The target was MepB, a protein from Bacillota, and the binder was an antibody Fv with a heavy chain (HC) and a light chain (LC).

Target sequence: MDDKNFIRYIGDYRVHDSSIETILQNEDIIQVYLISNENEKIIVTFIDVKSMKSNRPEGMILYSISEMKEQPPFRKFIFVNWDEDNDASLEIIAKDCIFNN

Starting design: VH: EVQLQESGPSLVKPSQTLSLTCSVTGDSITSGPWSWIRKFPGNKLEYMGYIGYRGKASYHPSLKSRISITRDTSKNQYYLQLNSVTTEDTATYYCARTNGPYWGQGTSVTVSS VL: DIVLTQSPATLSVTPGDSVSLSCRASQSLSNFLHWYQQKSHESPRLLIKYASVSVSGIPSRFSGSGSGTDFTLSINSVETEDFGMYFCQQIYKKLGTFGGGTKLEIK

A model of the two together, with the target as the first chain:
């Protein structure tokens, strides 16, 4: 991870070892559905989305969701892949991020 | 109900290869990353490395030249191989779910002539 | 490399005392730190995950606090079964490393 651009982790401990179940987009809102390693459903909602860059993100197992430096008013979110051996990825730039329990 | 059990020799001679097996029950070894950790005399823990969800291993830099972690998904086992051992490798070796609560009971290995 | 410094190395107490054990990191970990207990002839037992999150089956007298570089494990009213070694582990990096440990022993 790029420590010098790192701001914070998003969510709580359930994000670690979770997987991306599905990604739903409606206009400038993106909802990322996660399932924890204890089968809890978690929704991360991104609001006023500027961009989404992805490569086969569904099924990716997360180490974390990391917020990285970005020009205000936008915020950059990296879904950190647990596996270093595959190129699955998800990056979202948006104005806001809501973590639902 | 996930259980891990280490097995292998308790005595290894210097310069030989230490080979240990971790048998996992109650879950598939493809469902998580799995680690090897050792405890030296004097109660110091060293994280040796892990094997990831897709079978790629990563190792502590101090061991990188002589460690190998592999798995056999059909046996639900993963393995430690430590080459060119010295008496400094005398320790209790644990297998464990990476960052998780499940640990084996440990196996004591002495490196001695 | 992330270095975890645990202090004190040894803590001698009487059952019933309340104690705090320190773990300091060489860089910020956010809350990516676990606490373990290890008694003689046993495997490490996870006590606290993510700096402060309770683990099922662990007595409520164990609690964790801190974030960033400064972390504390607290034991409220030490019981005789609590004597042993205590380790912190950083999980900020995938190659998680351990602190040097604190030995909790009877005075």
């Amino acid at each position: 991870m790029d420590d010098k651009n790192f701001i914070r982790y998003i969510g709580d401990y359930r994000v670690h070892d979770s997987s991306i179940e599905t990604i739903l987009q409606n206009e400038d809102i993106i909802q990322v559905y996660l399932i924890s390693n204890e089968n809890e459903k978690i929704i991360v909602t991104f609001i006023d989305v500027k961009s989404m860059k992805s490569n086969r993100p569904e099924g990716m197992i997360l180490y974390s969701i990391s917020e990285m430096k970005e020009q205000p008013p936008f915020r950059k979110f990296i879904f950190v892949n647990w596996d270093e051996d595959n190129d699955a990825s998800l990056e979202i730039i948006a104005k806001d991020c809501i973590f639902n329990n | 109900e996930v259980q891990l059990q280490e097995s292998g020799p308790s005595l290894v001679k210097p310069s030989q290869t230490l080979s240990l097996t971790c048998s996992v029950t109650g879950d598939s070894i493809t469902s998580g990353p799995w680690s090897w950790i050792r405890k030296f005399p004097g109660n110091k823990l060293e994280y040796m490395g892990y094997i990831g969800y897709r079978g790629k291993a990563s190792y502590h830099p101090s061991l990188k030249s002589r460690i190998s972690i592999t798995r056999d998904t059909s046996k639900n086992q993963y393995y430690l191989q430590l080459n060119s051992v010295t008496t400094e490798d005398t320790a209790t070796y644990y297998c464990a779910r990476t960052n998780g609560p499940y640990w084996g009971q440990g196996t004591s290995v002495t490196v001695s002539s | 490399d992330i270095v975890l410094t645990q202090s004190p190395a040894t803590l001698s107490v009487t059952p019933g005392d309340s104690v705090s054990l320190s773990c300091r990191a060489s860089q910020s970990l956010s809350n990516f730190l676990h606490w373990y207990q290890q008694k003689s002839h046993e495997s490490p037992r996870l006590l606290i995950k993510y700096a402060s999150v309770s683990v099922s089956g662990i007595p409520s007298r164990f609690s964790g606090s801190g974030s960033g570089t400064d972390f504390t494990l607290s034991i409220n009213s030490v019981e005789t079964e609590d004597f042993g070694m205590y380790f912190c582990q950083q999980i900020y990096k995938k190659l998680g490393t351990f602190g040097g440990g604190t030995k909790l022993e009877i005075k």

The site combined aromatic residues (Tyr9, Tyr13, Tyr63 and Trp82) with acidic ones (Asp3, Asp17 and the loop from Asp83 to Asp85). Binder residues are prefixed HC or LC, and all others belong to the target. Numbering is sequential along each chain, not by an antibody scheme. All structures and binding changes were predicted computationally, not measured in the laboratory. Each mutant was made from the best design so far, called the template.

## Mutant 1

HC Thr98→Asp was combined with LC Ile91→Ala. The threonine had rested against Trp82, and the isoleucine's backbone had hydrogen-bonded to Tyr63. For this pair, predicted binding was far lower, and the template was kept. The binder could not be placed reliably. A carboxylate beside Trp82 or lost bulk at LC 91 may have been responsible.

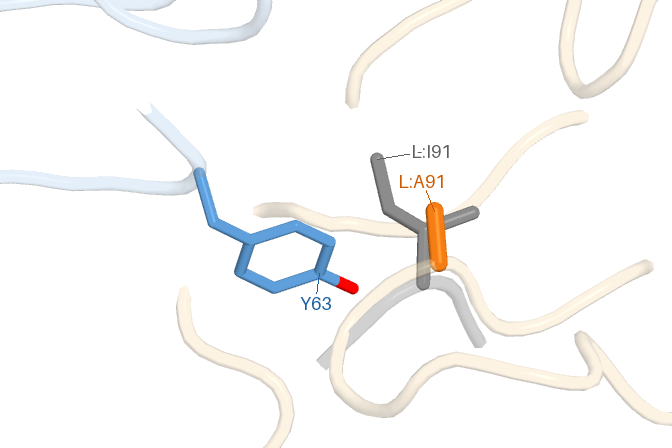
LC Ile91→Ala, with the old side chain in gray, the new one in orange and target Tyr63 in blue. Only one of the repeated predictions is pictured each time, with dashes for its possible hydrogen bonds; the discussion ignores those that don't recur across predictions.

## Mutant 2

LC Ser30→Glu changed a CDR-L1 residue that touched Tyr9. The mutation left the modelled complex about as stable as before and was not adopted. Glutamate kept that contact and hydrogen-bonded to the Tyr9 backbone. Changes elsewhere, including loss of the salt bridge from HC Arg54 to Asp83, may have offset this.

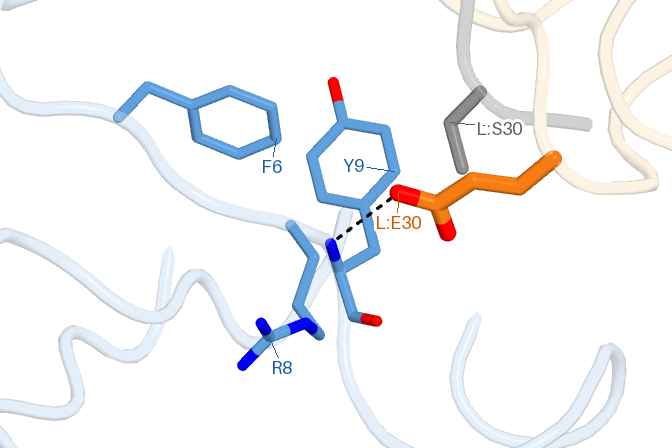
LC Ser30→Glu with target Phe6, Arg8 and Tyr9.

## Mutant 3

LC Phe32→Ile accompanied LC Lys93→Ser. The phenylalanine had contacted Tyr9, while the lysine had made a salt bridge to Asp3 and a backbone hydrogen bond to Tyr63. As far as predicted binding went, the pair was detrimental, and it was discarded. The Tyr9 and Tyr63 contacts survived, making the lost salt bridge a plausible, though not isolated, cause.

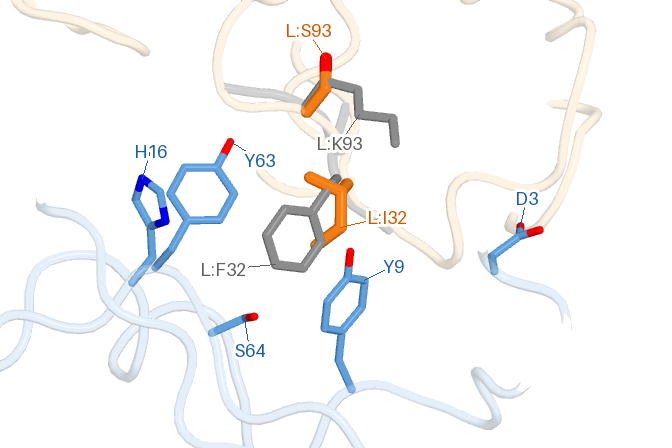
LC Phe32→Ile and LC Lys93→Ser with target Asp3, Tyr9 and Tyr63.

## Mutant 4

HC Gly100→Ser altered a CDR-H3 residue with no persistent target contact. According to the structural model, it increased binding, and the mutant became the template. Serine also made no lasting contact, although LC Tyr92 gained a backbone hydrogen bond to Tyr9. Replacing flexible glycine may have helped indirectly by restraining the loop.

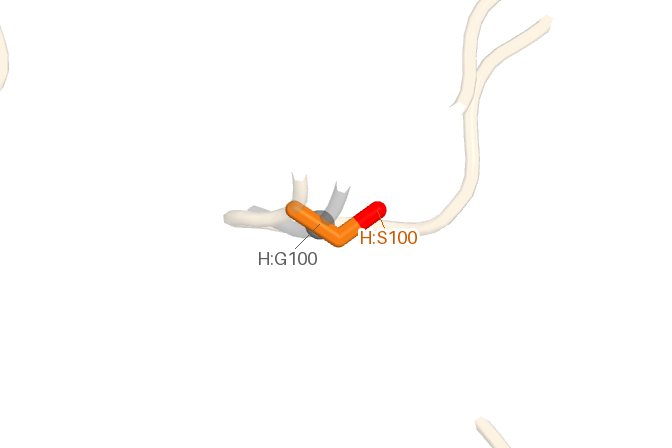
HC Gly100→Ser, with no target residue near enough to be drawn.

## Mutant 5

LC Phe32→Trp was paired with LC Tyr92→Phe. In the template, LC Phe32 lay against Tyr9, Tyr63 and Ser64. LC Tyr92 touched Met1, Phe6 and Tyr9, and hydrogen-bonded to Asp3 and, through its backbone, to Tyr9. Predicted binding was higher, and both mutations were carried forward.

Tryptophan additionally reached His16, while phenylalanine retained only the Phe6 and Tyr9 interactions. HC Arg97 lost its salt bridge to Asp17, and HC Asn99 its hydrogen bond to Tyr63. Better combined packing may have outweighed these polar losses, but neither mutation could be credited alone.

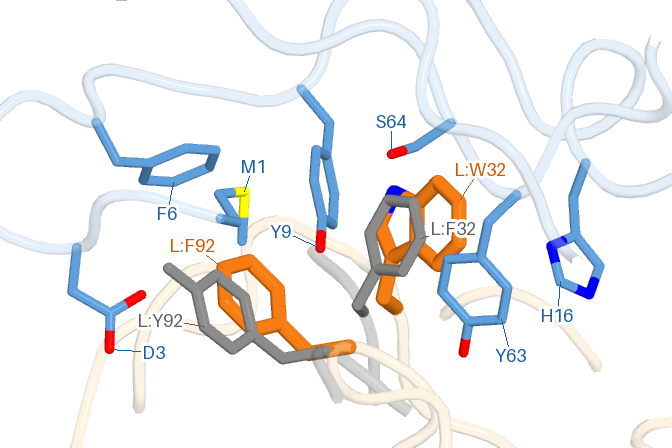
LC Tyr92→Phe and LC Phe32→Trp with target Asp3, Phe6, Tyr9, His16 and Tyr63.

## Mutant 6

LC Trp32→Thr replaced the ring spanning Tyr9, His16, Tyr63 and Ser64. It left the computed stability of the complex essentially unchanged, and tryptophan was retained. Threonine touched only Tyr9, but LC Gln27 gained a hydrogen bond to Asp3 and LC Ser30 met Phe6 and Tyr9, suggesting that the surrounding loop compensated.

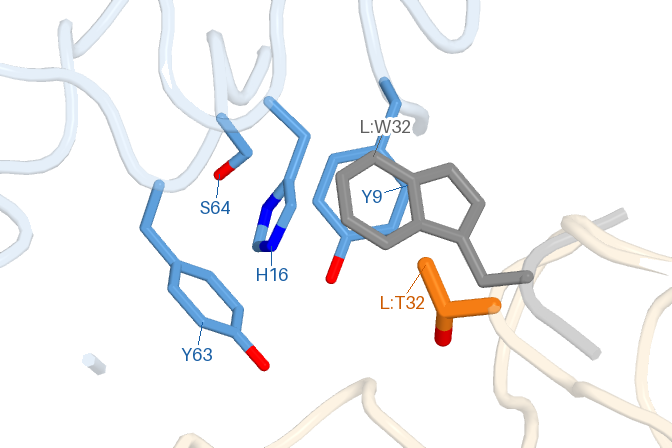
LC Trp32→Thr with target Tyr9, His16, Tyr63 and Ser64.

## Mutant 7

HC Pro33→Asp changed a CDR-H1 residue lying against Trp82. For predicted binding it was strongly detrimental, and it was rejected. No dependable arrangement of the complex emerged. A negative charge was probably costly to bury against the indole, especially within an acidic site.

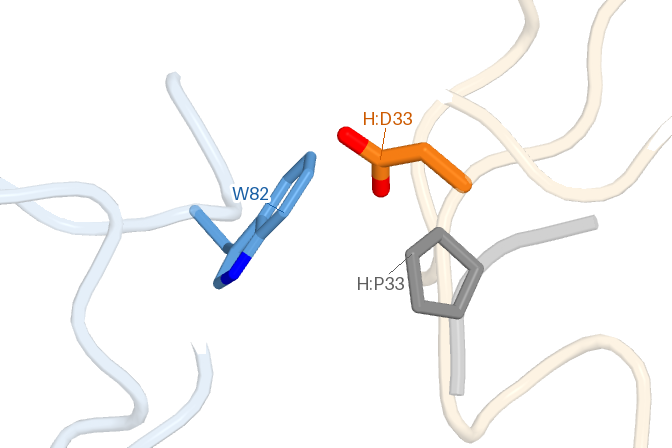
HC Pro33→Asp with target Trp82.

## Mutant 8

HC Pro33→Val and LC Tyr50→Arg replaced residues contacting Trp82 and Tyr13, respectively. In the model, they greatly decreased binding, and neither was kept. Valine still met Trp82 and arginine touched Asp12 and Tyr13, but LC Val53 lost contact with Tyr13. Disrupted aromatic packing there was one possible cause, although valine may also have contributed.

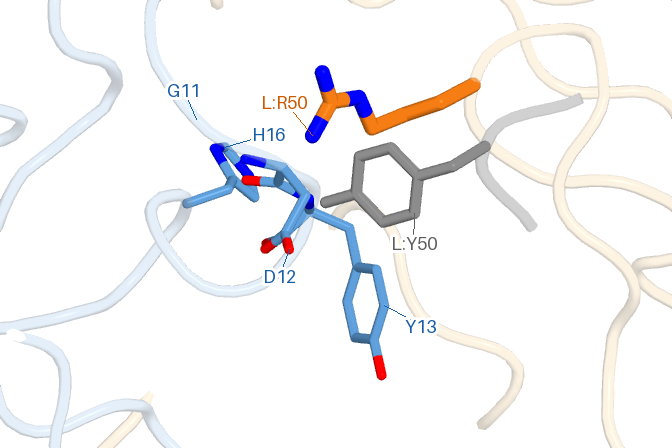
LC Tyr50→Arg with target Asp12, Tyr13 and His16.

## Mutant 9

LC Phe92→Ile was combined with LC Lys94→Leu. The phenylalanine had engaged Phe6 and Tyr9. The lysine had lain along Tyr63 and Trp82, hydrogen-bonded to the Asn81 and Trp82 backbones, and formed a salt bridge with Glu84. Expected binding was much lower, and the template stood. No reliable complex was obtained. Leucine cannot reproduce lysine's polar interactions, which may have mattered alongside the lost ring at LC 92.

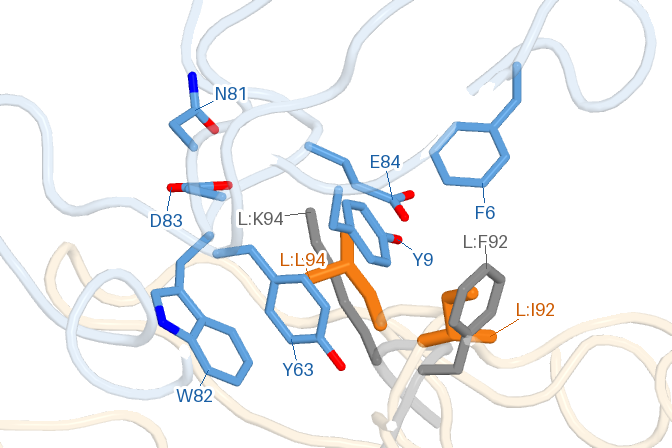
LC Lys94→Leu and LC Phe92→Ile with target Phe6, Tyr9, Tyr63, Trp82 and Glu84.

## Mutant 10

HC Tyr53→Phe accompanied HC Asn99→Leu. The tyrosine had hydrogen-bonded to Asp17 and touched Ile61 and Trp82, and the asparagine had hydrogen-bonded to His16. The pair markedly destabilized the modelled complex and was dropped. Phenylalanine contacted Ile61, Trp82 and Asp83, and leucine met Asp17 and Trp82, but the hydrogen bonds were gone. Asp17 may have been left against nonpolar surface without a partner.

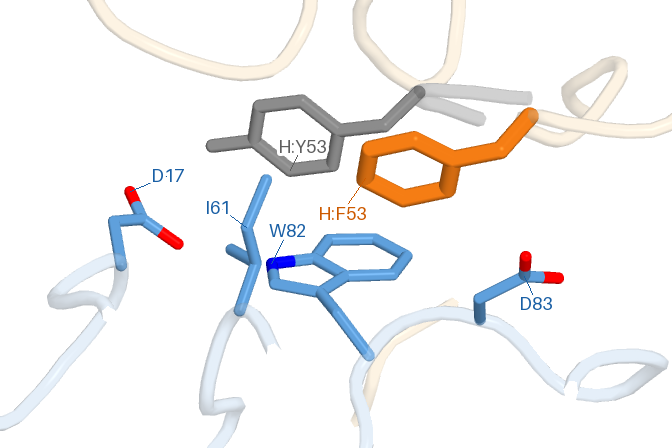
HC Tyr53→Phe with target Asp17, Ile61, Trp82 and Asp83.

## Mutant 11

HC Lys56→Ser was paired with LC Ser30→Glu. The lysine had touched Asp85, whereas LC Ser30 had no consistent contact in this template. In terms of predicted binding the pair was beneficial, and it entered the template.

HC Ser56 kept the Asp85 contact and added a hydrogen bond to it. LC Glu30 lay against Arg8 and Tyr9 and bonded to the Tyr9 backbone. Glutamate's neutrality in mutant 2 hinted at a role for serine, but the template had since changed, so the contributions remained unresolved.

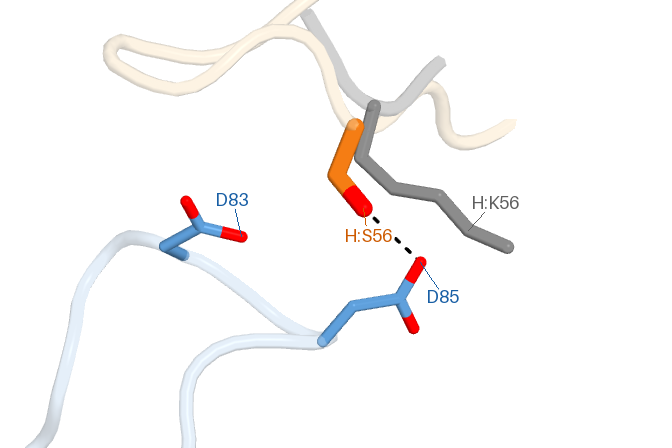
HC Lys56→Ser with target Asp83 and Asp85.

## Mutant 12

HC Tyr53→Val was combined with the framework mutation LC Lys49→Ile. The tyrosine had engaged Asp17, Ile61 and Trp82, while the lysine only grazed Tyr13. According to the model, binding was largely unaffected, and the template was kept. Valine retained only Ile61 of the old partners, and isoleucine settled against Tyr13. New backbone hydrogen bonds from HC Val53, HC Gly55 and HC Ser56 to Asp83 may have balanced the losses.

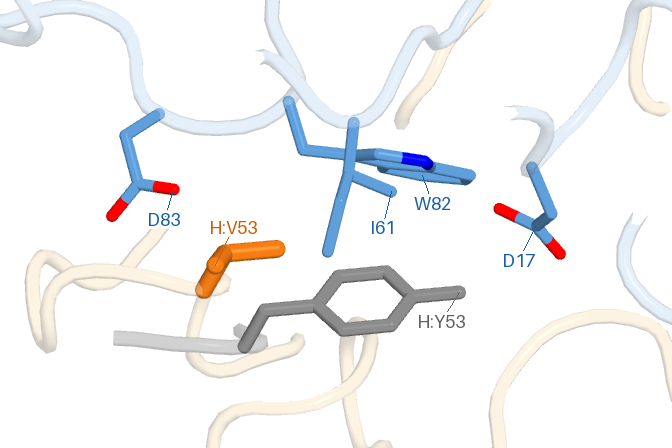
HC Tyr53→Val with target Asp17, Ile61, Trp82 and Asp83.

## Mutant 13

HC Thr98→His and LC Ile91→Leu changed a residue touching Trp82 and one whose backbone bonded to Tyr63. Computed binding was lower, and both were discarded. The new residues preserved these interactions, so the contacts did not explain the decline.

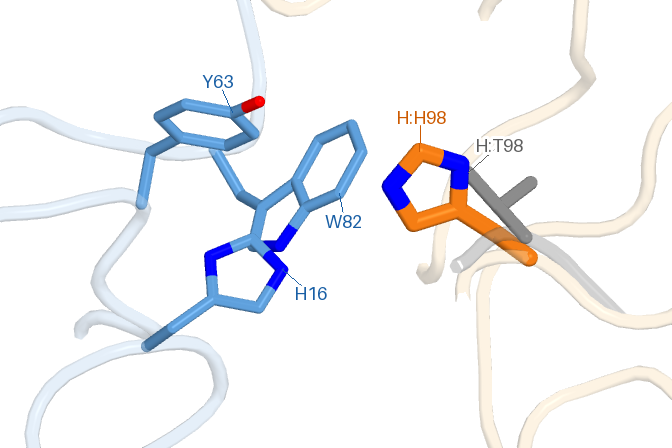
HC Thr98→His with target His16, Tyr63 and Trp82.

## Mutant 14

HC Pro33→Asn replaced the proline beside Trp82. It left the predicted complex about equally stable and was not adopted. Asparagine maintained the contact. Hydrogen bonds to Asp17 and Asp85 were lost, while HC Tyr50 and HC Tyr53 gained bonds to the Trp82 and Ile61 backbones. The contrast with aspartate suggested that charge, rather than polarity, had been the problem in mutant 7.

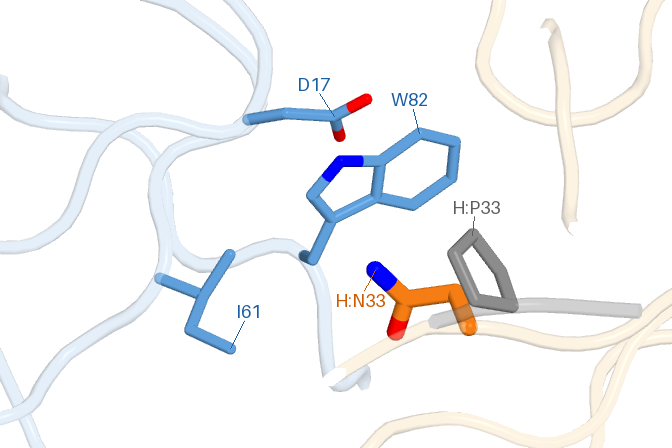
HC Pro33→Asn with target Asp17, Ile61 and Trp82.

## Mutant 15

HC Tyr53→Arg accompanied LC Trp32→Tyr. The former position had engaged Asp17, Ile61 and Trp82, and the latter Tyr9, His16, Tyr63 and Ser64. For modelled binding the pair was detrimental, and it was rejected. Arginine kept Ile61 and formed a salt bridge with Asp83 but lost Asp17 and Trp82, while LC Tyr32 reached only Tyr9 and His16. The added charge pairing apparently did not repay the lost contacts.

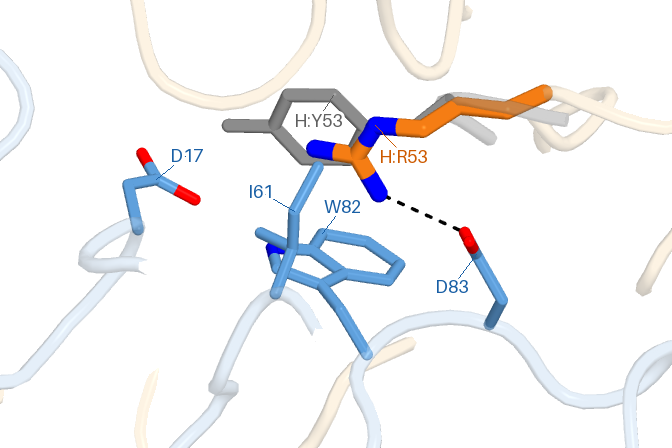
HC Tyr53→Arg with target Asp17, Ile61, Trp82 and Asp83.

## Mutant 16

LC Ile91→Val shortened a residue whose backbone hydrogen-bonded to Tyr63. The model indicated that binding was essentially unaffected, and isoleucine stayed. Valine kept the bond, presumably because a main-chain interaction could tolerate a slightly smaller side chain.

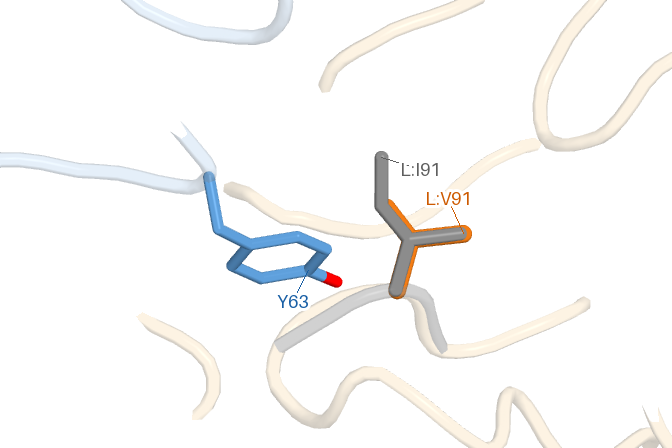
LC Ile91→Val with target Tyr63.

## Mutant 17

HC Ser56→Lys and LC Trp32→Phe restored two starting residues. The serine had hydrogen-bonded to Asp85, and the tryptophan had covered Tyr9, His16, Tyr63 and Ser64. Predicted binding was far lower, and the template was retained. Lysine touched Asp85 without bonding, phenylalanine met only Tyr9, and HC Asn99 lost its hydrogen bond to His16. Unlike in mutant 6, no compensating contacts appeared, which may explain the drop.

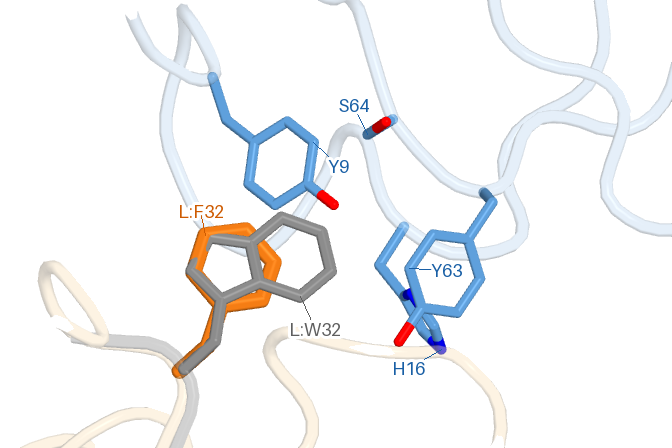
LC Trp32→Phe with target Tyr9, His16, Tyr63 and Ser64.

## Resulting design

Mutant 11 was the best design, with predicted binding far better than at the start. It carried HC Lys56→Ser, HC Gly100→Ser, LC Ser30→Glu, LC Phe32→Trp and LC Tyr92→Phe, and its interface was modelled with confidence.

Final sequence: VH: EVQLQESGPSLVKPSQTLSLTCSVTGDSITSGPWSWIRKFPGNKLEYMGYIGYRGSASYHPSLKSRISITRDTSKNQYYLQLNSVTTEDTATYYCARTNSPYWGQGTSVTVSS VL: DIVLTQSPATLSVTPGDSVSLSCRASQSLENWLHWYQQKSHESPRLLIKYASVSVSGIPSRFSGSGSGTDFTLSINSVETEDFGMYFCQQIFKKLGTFGGGTKLEIK

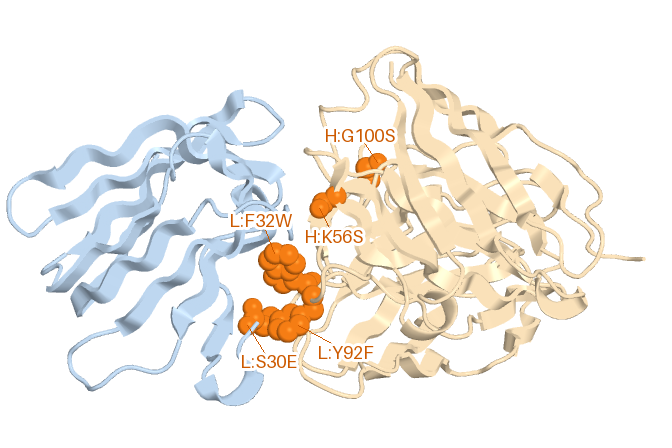
The final complex, with the target in pale blue, the binder in pale orange and side chains differing from the start as orange spheres.

The predictions favored compact, uncharged residues against Trp82, namely proline or asparagine at HC 33 and threonine at HC 98. Around Tyr9 they favored LC Trp32 with LC Phe92, although threonine was tolerated at LC 32, and LC Tyr50 covered Tyr13. The target's acidic residues were met by LC Lys93 at Asp3, LC Lys94 at Glu84, HC Tyr53 at Asp17 and HC Ser56 at Asp85, the last favored together with LC Glu30. HC Asn99 supplied a polar partner for His16, LC 91 accepted isoleucine or valine, and serine was preferred to glycine at HC 100.

The clearest feature to avoid was a negative charge at HC 33, beside Trp82. Paired mutations argued, less specifically, against removing the CDR-L3 lysines, placing aspartate or histidine at HC 98, substituting arginine for HC Tyr53 or LC Tyr50, and making both HC 53 and HC 99 nonpolar.